Changing an antibody Fv against a CBS domain protein

The target is a CBS domain protein from Nitrosopumilaceae: MSDSEKTKISINNFMTRNIKSIQSNTSVKDASKIMYESHIPSLVVQDSEEILGIVTYEDIAVALTIYENKPETEIKEIMSSPIISVKSDASILDAVELMLAKKIHELPVIDDGKIKGIISSTDLIVLLSMINEEHLYEVVRGQISK

The starting Fv, with its heavy chain (HC) and light chain (LC) each numbered sequentially: VH: QVQLKESGPGLVAPSQSLSITCTVSGFSLKDRGINWVRQPPGKGLEWLGMIITERKKRYNSALKSRLSISKDNSKSQVFLKMNSLHTDDTARYYCARLYNNPMKYWGQGTTLTVSS VL: DIQMTQSPASLSASVGETVTITCRASGNIFGYLAWYQQKQGKSPQLLVYYGDNLADGVPSRFSGSGSGTQYSLKINSLQPEDFGSYYCQHYFSEFWTFGGGTKLEIK

Every structure and binding outcome here comes from computation rather than experiment.

Round 1 makes HC K56N in CDR-H2. The starting design cannot be placed reliably on the target, so HC Lys56 has no contacts to assign. The variant's predicted affinity increases, and it becomes the parent, the design on which further changes are made. HC Asn56 hydrogen-bonds to the backbone of target Ser81, which suggests that a compact polar group suits this exposed backbone better than a long, flexible lysine.

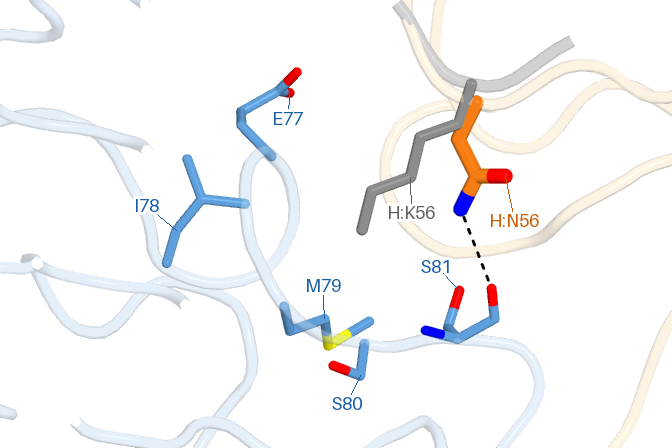
HC K56N near target Glu77 to Ser81, with the old side chain gray, the new one orange and target residues blue. These views use one predicted model apiece and draw its polar contacts as dashes; some don't hold up in repeat predictions, and the text doesn't count them.

Round 2 makes LC Y32R in CDR-L1, where the tyrosine lies against target Ile84 and Ser85 and hydrogen-bonds to the Ser85 backbone. Predicted binding is far worse than the parent's. No reliable binding mode remains. Arginine can donate hydrogen bonds, but probably cannot replace a flat ring against the isoleucine.

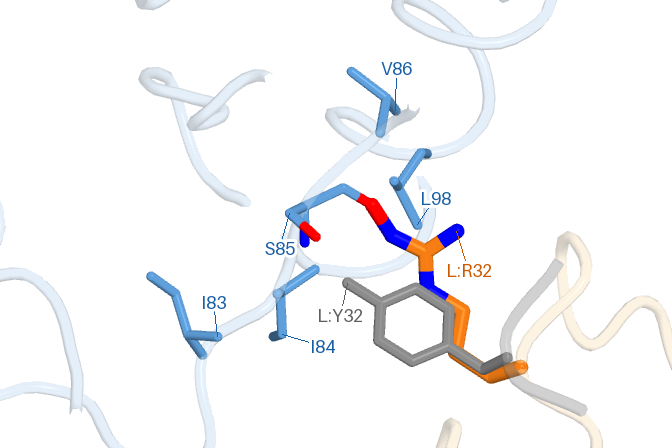
LC Y32R beside target Ile84, Ser85 and Leu98.

Round 3 makes HC I52T in CDR-H2, replacing a side chain that rests on target Ser81 and Pro82. Binding, as modelled, is reduced. The Fv's placement becomes uncertain, perhaps because the smaller, more polar threonine covers the proline less well.

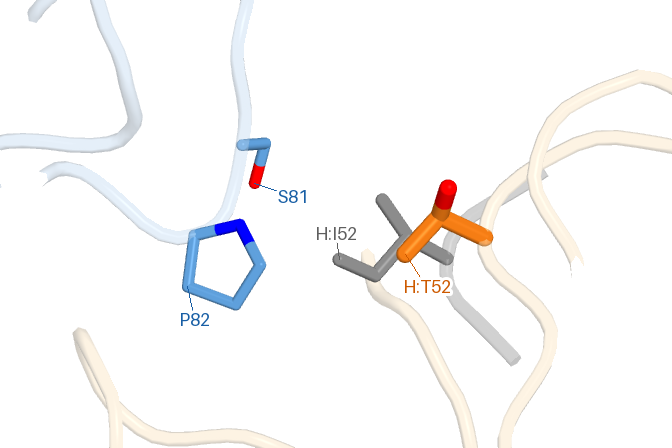
HC I52T beside target Ser81 and Pro82.

Round 4 makes LC S93F in CDR-L3, where the serine only grazes target Lys102. The variant is predicted to bind about as well as the parent and is not kept. Phenylalanine also just brushes that lysine, so its ring seems to find little to cover. Elsewhere, HC Lys30 gains contact with target Lys76.

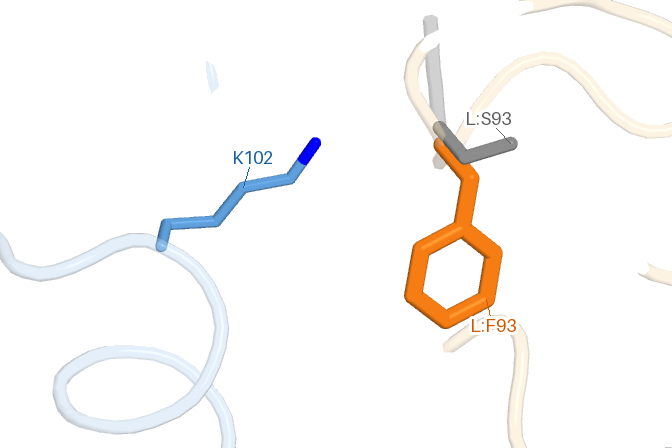
LC S93F beside target Lys102.

Round 5 combines HC D31S, HC N100R and LC F95P. HC Asp31 in CDR-H1 forms a salt bridge with target Lys76. HC Asn100 in CDR-H3 touches target Glu50 and Ile51, and its backbone hydrogen-bonds to that glutamate. LC Phe95 has no lasting target contact. Together the substitutions sharply reduce predicted affinity. No dependable complex emerges. Proline might distort CDR-L3, but the three effects cannot be separated.

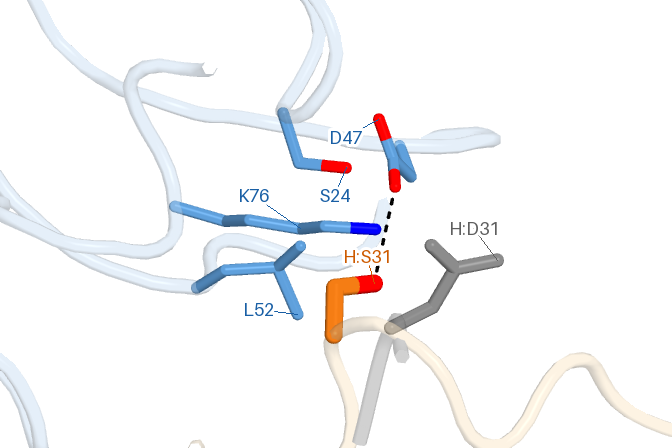
HC D31S among target Ser24, Asp47, Leu52 and Lys76.

Round 6 makes HC T53L in CDR-H2, where the threonine sits against target Glu77. The variant's computed affinity decreases steeply. With no settled binding mode to inspect, a reasonable inference is that leucine is too bulky for this spot beside a charged helix surface.

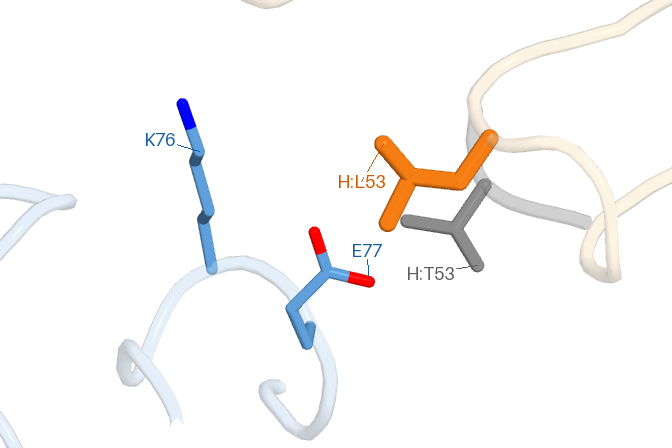
HC T53L beside target Lys76 and Glu77.

Round 7 pairs HC N100D with LC Y32W, altering the contacts with target Glu50 and Ile51 and with target Ile84 and Ser85, respectively. Binding is expected to be much worse than the parent's. The model cannot position this variant reliably. Aspartate may repel target Glu50, tryptophan may be too large, or both.

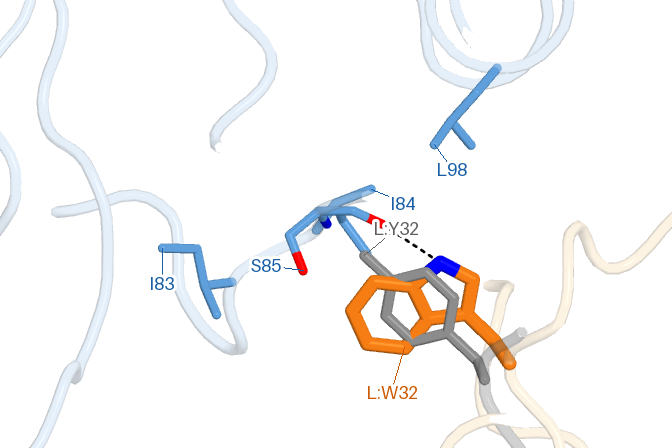
LC Y32W beside target Ile83, Ile84, Ser85 and Leu98.

Round 8 makes HC D31T alone, replacing the salt-bridge partner of target Lys76. Binding after this change is reduced in the prediction. The complex is no longer well defined. Threonine both removes the charge and adds a branch near the backbone, so the loss need not mean that the salt bridge is essential.

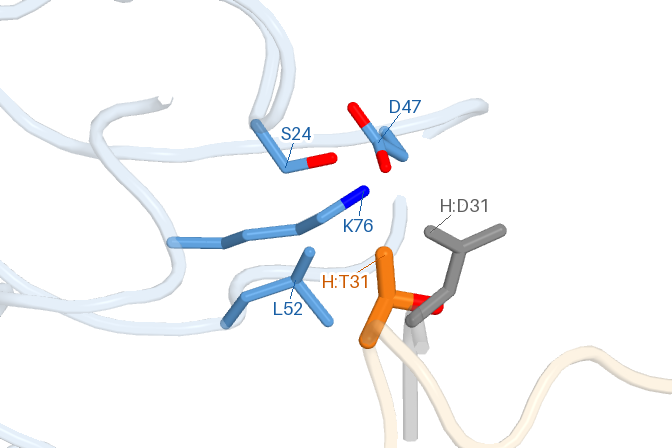
HC D31T among target Ser24, Asp47, Leu52 and Lys76.

Round 9 combines HC L98Y in CDR-H3 with LC Y49L in the framework. HC Leu98 contacts target Pro82, while LC Tyr49 skims target Asp112 and Gly113. The variant is modelled as a weaker binder. Its position on the target is unresolved. A tyrosine could crowd the proline, though neither change is tested alone.

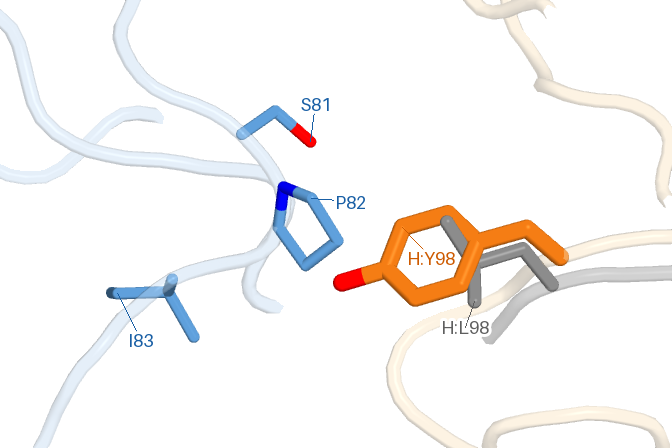
HC L98Y beside target Ser81, Pro82 and Ile83.

Round 10 combines HC N100D, LC F30V and LC F92W. HC Asn100 still meets target Glu50 and Ile51. LC Phe30 covers target Glu97 and Leu98, and LC Phe92 lies against target Leu98 and Lys102, bonding to that lysine through its backbone. The substitutions greatly reduce expected affinity. No reliable arrangement is found. Resizing both phenylalanines may spoil their fit on the helix, and the aspartate may again meet a like charge.

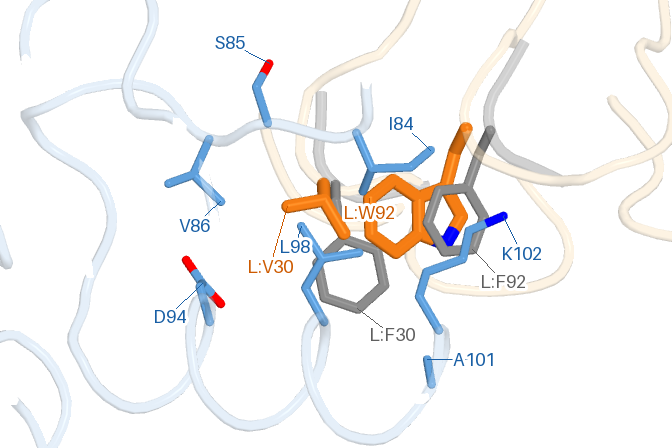
LC F92W and LC F30V, laid onto the parent's pose, near target Ile84, Leu98, Ala101 and Lys102.

Round 11 pairs HC D31S with HC T53A, replacing the residues that meet target Lys76 and Glu77. The variant's predicted affinity increases greatly, and it becomes the parent. HC Ser31 now touches target Asp47, and HC Ala53 nestles against target Lys76 and Glu77. The backbone of HC Lys30 gains a hydrogen bond to that lysine, as do those of HC Glu54 and HC Arg55 to the glutamate. In exchange, HC Ile52 leaves target Pro82, HC Arg55 leaves target Tyr67, and HC Asn56 loses its bond to target Ser81. Smaller side chains plausibly let the loops settle closer to the helix, though the credit belongs to the pair.

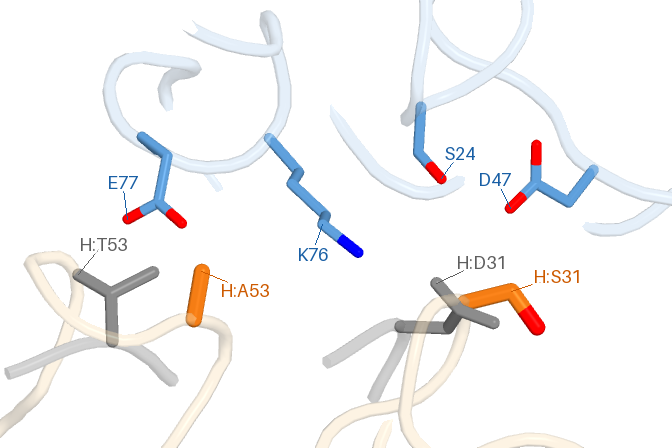
HC D31S and HC T53A with target Ser24, Asp47, Lys76 and Glu77.

Round 12 makes LC F30L in CDR-L1, where the ring now spans target Glu97, Leu98 and Ala101. Computed binding is far worse than the parent's. The Fv loses its defined placement. Leucine is still hydrophobic, so this helix face probably needs the breadth of an aromatic ring.

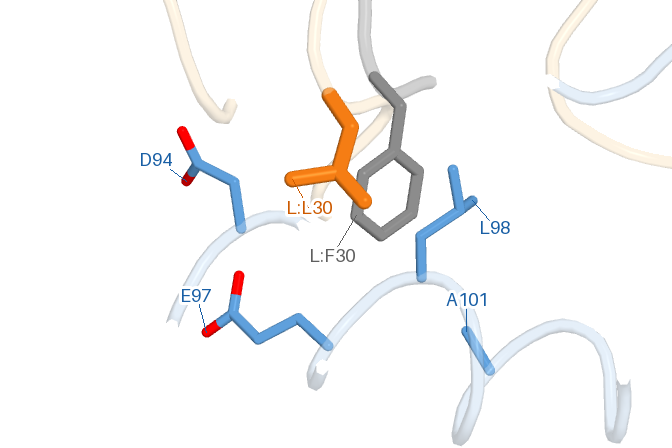
LC F30L beside target Asp94, Glu97, Leu98 and Ala101.

Round 13 pairs HC N100I with LC Y32F. The asparagine touches target Glu50, and the tyrosine rests on target Ile84 while bonding to the Ser85 backbone. Binding, by prediction, is strongly reduced. HC Ile100 contacts target Ile83 and Ile110, and LC Phe32 lies against target Ile84 and Ser85 without the hydrogen bond. Losing that bond may outweigh the new packing, but the isoleucine could also be responsible.

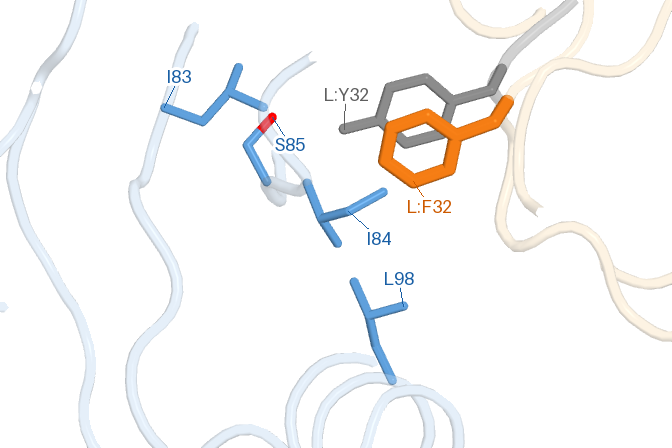
LC Y32F beside target Ile83, Ile84, Ser85 and Leu98.

Round 14 makes LC Y32H, replacing the same partner of target Ile84 and Ser85. The variant behaves in the model as an improved binder and becomes the parent. Histidine keeps both the packing and the hydrogen bond. HC Met50 reaches target Pro82 and LC Asn53 bonds to target Lys87, while HC Ser31 leaves target Asp47. A smaller ring that retains a polar atom may allow a closer fit.

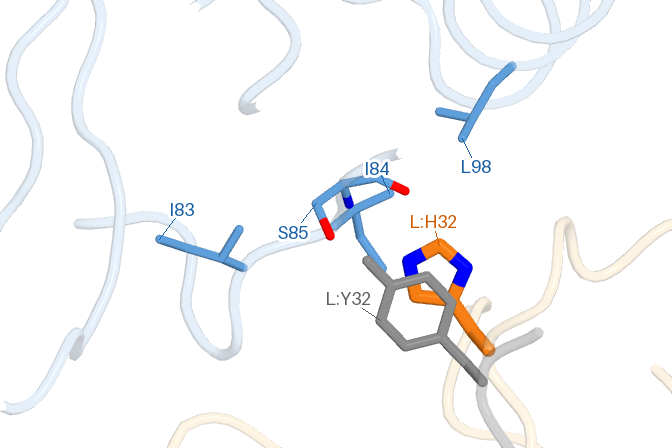
LC Y32H beside target Ile83, Ile84, Ser85 and Leu98.

Round 15 combines HC Y99T, LC G31K and LC S93D. HC Tyr99 in CDR-H3 leans on target Glu50, LC Gly31 has no lasting contact, and LC Ser93 grazes target Lys102. The substitutions enhance predicted affinity, and all three are carried forward. The new residues touch the target lightly at most, so their own contacts do not explain the gain. However, HC Arg32 and HC Asn100 gain hydrogen bonds to the backbones of target Asp47 and Ile83, respectively, while HC Met50 and HC Ile52 lose contact with target Pro82 and Ser81. The benefit may come from loop rearrangement.

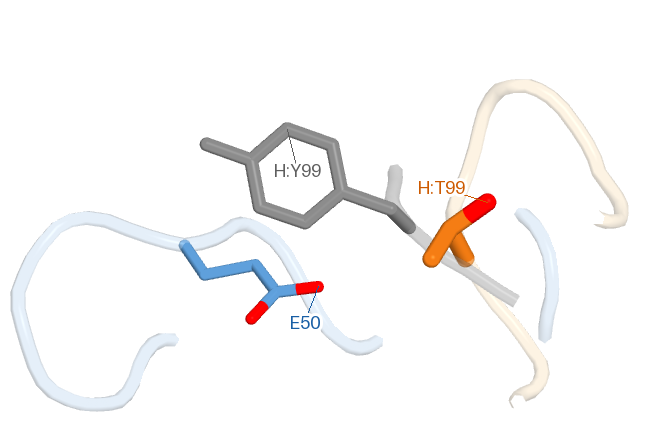
HC Y99T beside target Glu50.

Round 16 makes HC N56H. The asparagine now bonds to the backbones of target Lys76 and Met79 and touches target Glu77. The variant's predicted affinity is maintained, and the parent stays. Histidine bonds to the backbones of target Lys76 and Glu77, apparently filling the same role. Packing gained elsewhere may offset the loss of a salt bridge from HC Arg32 to target Asp47 and a hydrogen bond from HC Arg55 to target Asn69.

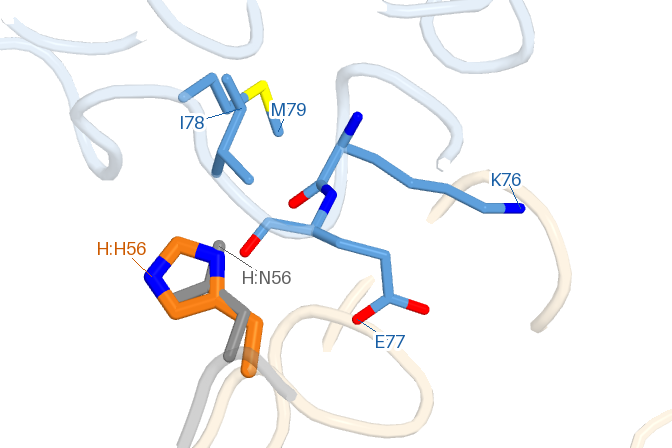
HC N56H beside target Lys76 to Met79.

Round 17 pairs LC H32Y with LC F92Q. The histidine engages target Ile84 and Ser85, while the phenylalanine lies among target Ile84, Leu98 and Lys102. Predicted binding is far worse than the parent's. LC Tyr32 keeps the histidine's contacts, but LC Gln92 retains only those with the lysine, and LC Tyr50 loses its bond to the target Ser85 backbone. Uncovering the hydrophobic patch is a likely cost, on top of undoing round 14.

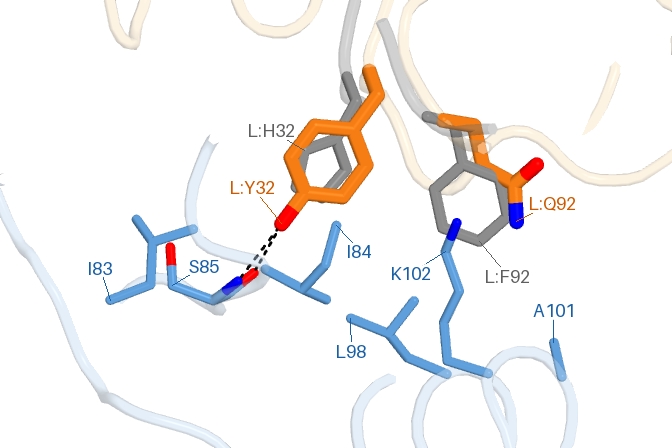
LC H32Y and LC F92Q near target Ile84, Ser85, Leu98 and Lys102.

The best design comes from round 15 and is predicted to bind far better than the start, with a confidently modelled interface. It carries HC D31S, T53A, K56N and Y99T, and LC G31K, Y32H and S93D.

Its sequence: VH: QVQLKESGPGLVAPSQSLSITCTVSGFSLKSRGINWVRQPPGKGLEWLGMIIAERNKRYNSALKSRLSISKDNSKSQVFLKMNSLHTDDTARYYCARLTNNPMKYWGQGTTLTVSS VL: DIQMTQSPASLSASVGETVTITCRASGNIFKHLAWYQQKQGKSPQLLVYYGDNLADGVPSRFSGSGSGTQYSLKINSLQPEDFGSYYCQHYFDEFWTFGGGTKLEIK

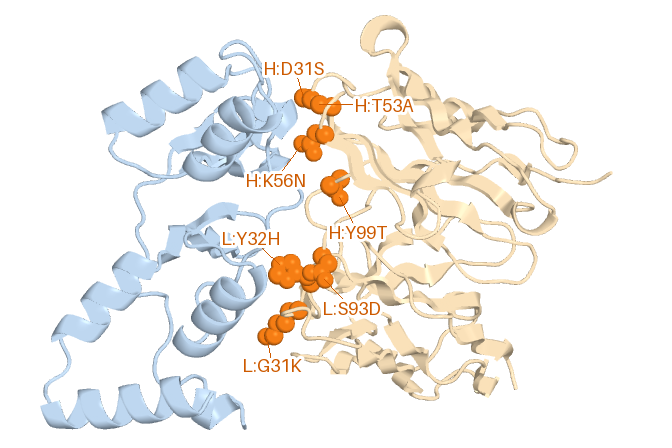
The final complex, with the target pale blue, the Fv pale orange and side chains that differ from the start as orange spheres.

On the light chain, the predictions favor rings over the target's hydrophobic patch: LC Phe30 on target Leu98 and Ala101, and LC Phe92 on target Ile84 and Leu98. LC position 32 does best with histidine, a small ring that can also bond to the target Ser85 backbone. Nearby, LC Tyr50, Asp52 and Asn53 engage target Lys87.

On the heavy chain, they favor small residues at positions 31 and 53, taken together, with loop backbone bonding to target Lys76 and Glu77. HC position 56 suits a compact hydrogen-bonding side chain, asparagine or histidine. HC Arg32 and Arg97 meet the acidic patch of target Asp47 and Glu50, and HC Asn100 bonds to target backbone.

The predictions argue against leucine at HC 53 or LC 30, threonine at HC 31 or HC 52, and arginine at LC 32. Replacing HC Asn100 or LC Phe92 also looks risky, although those changes appear only in combinations.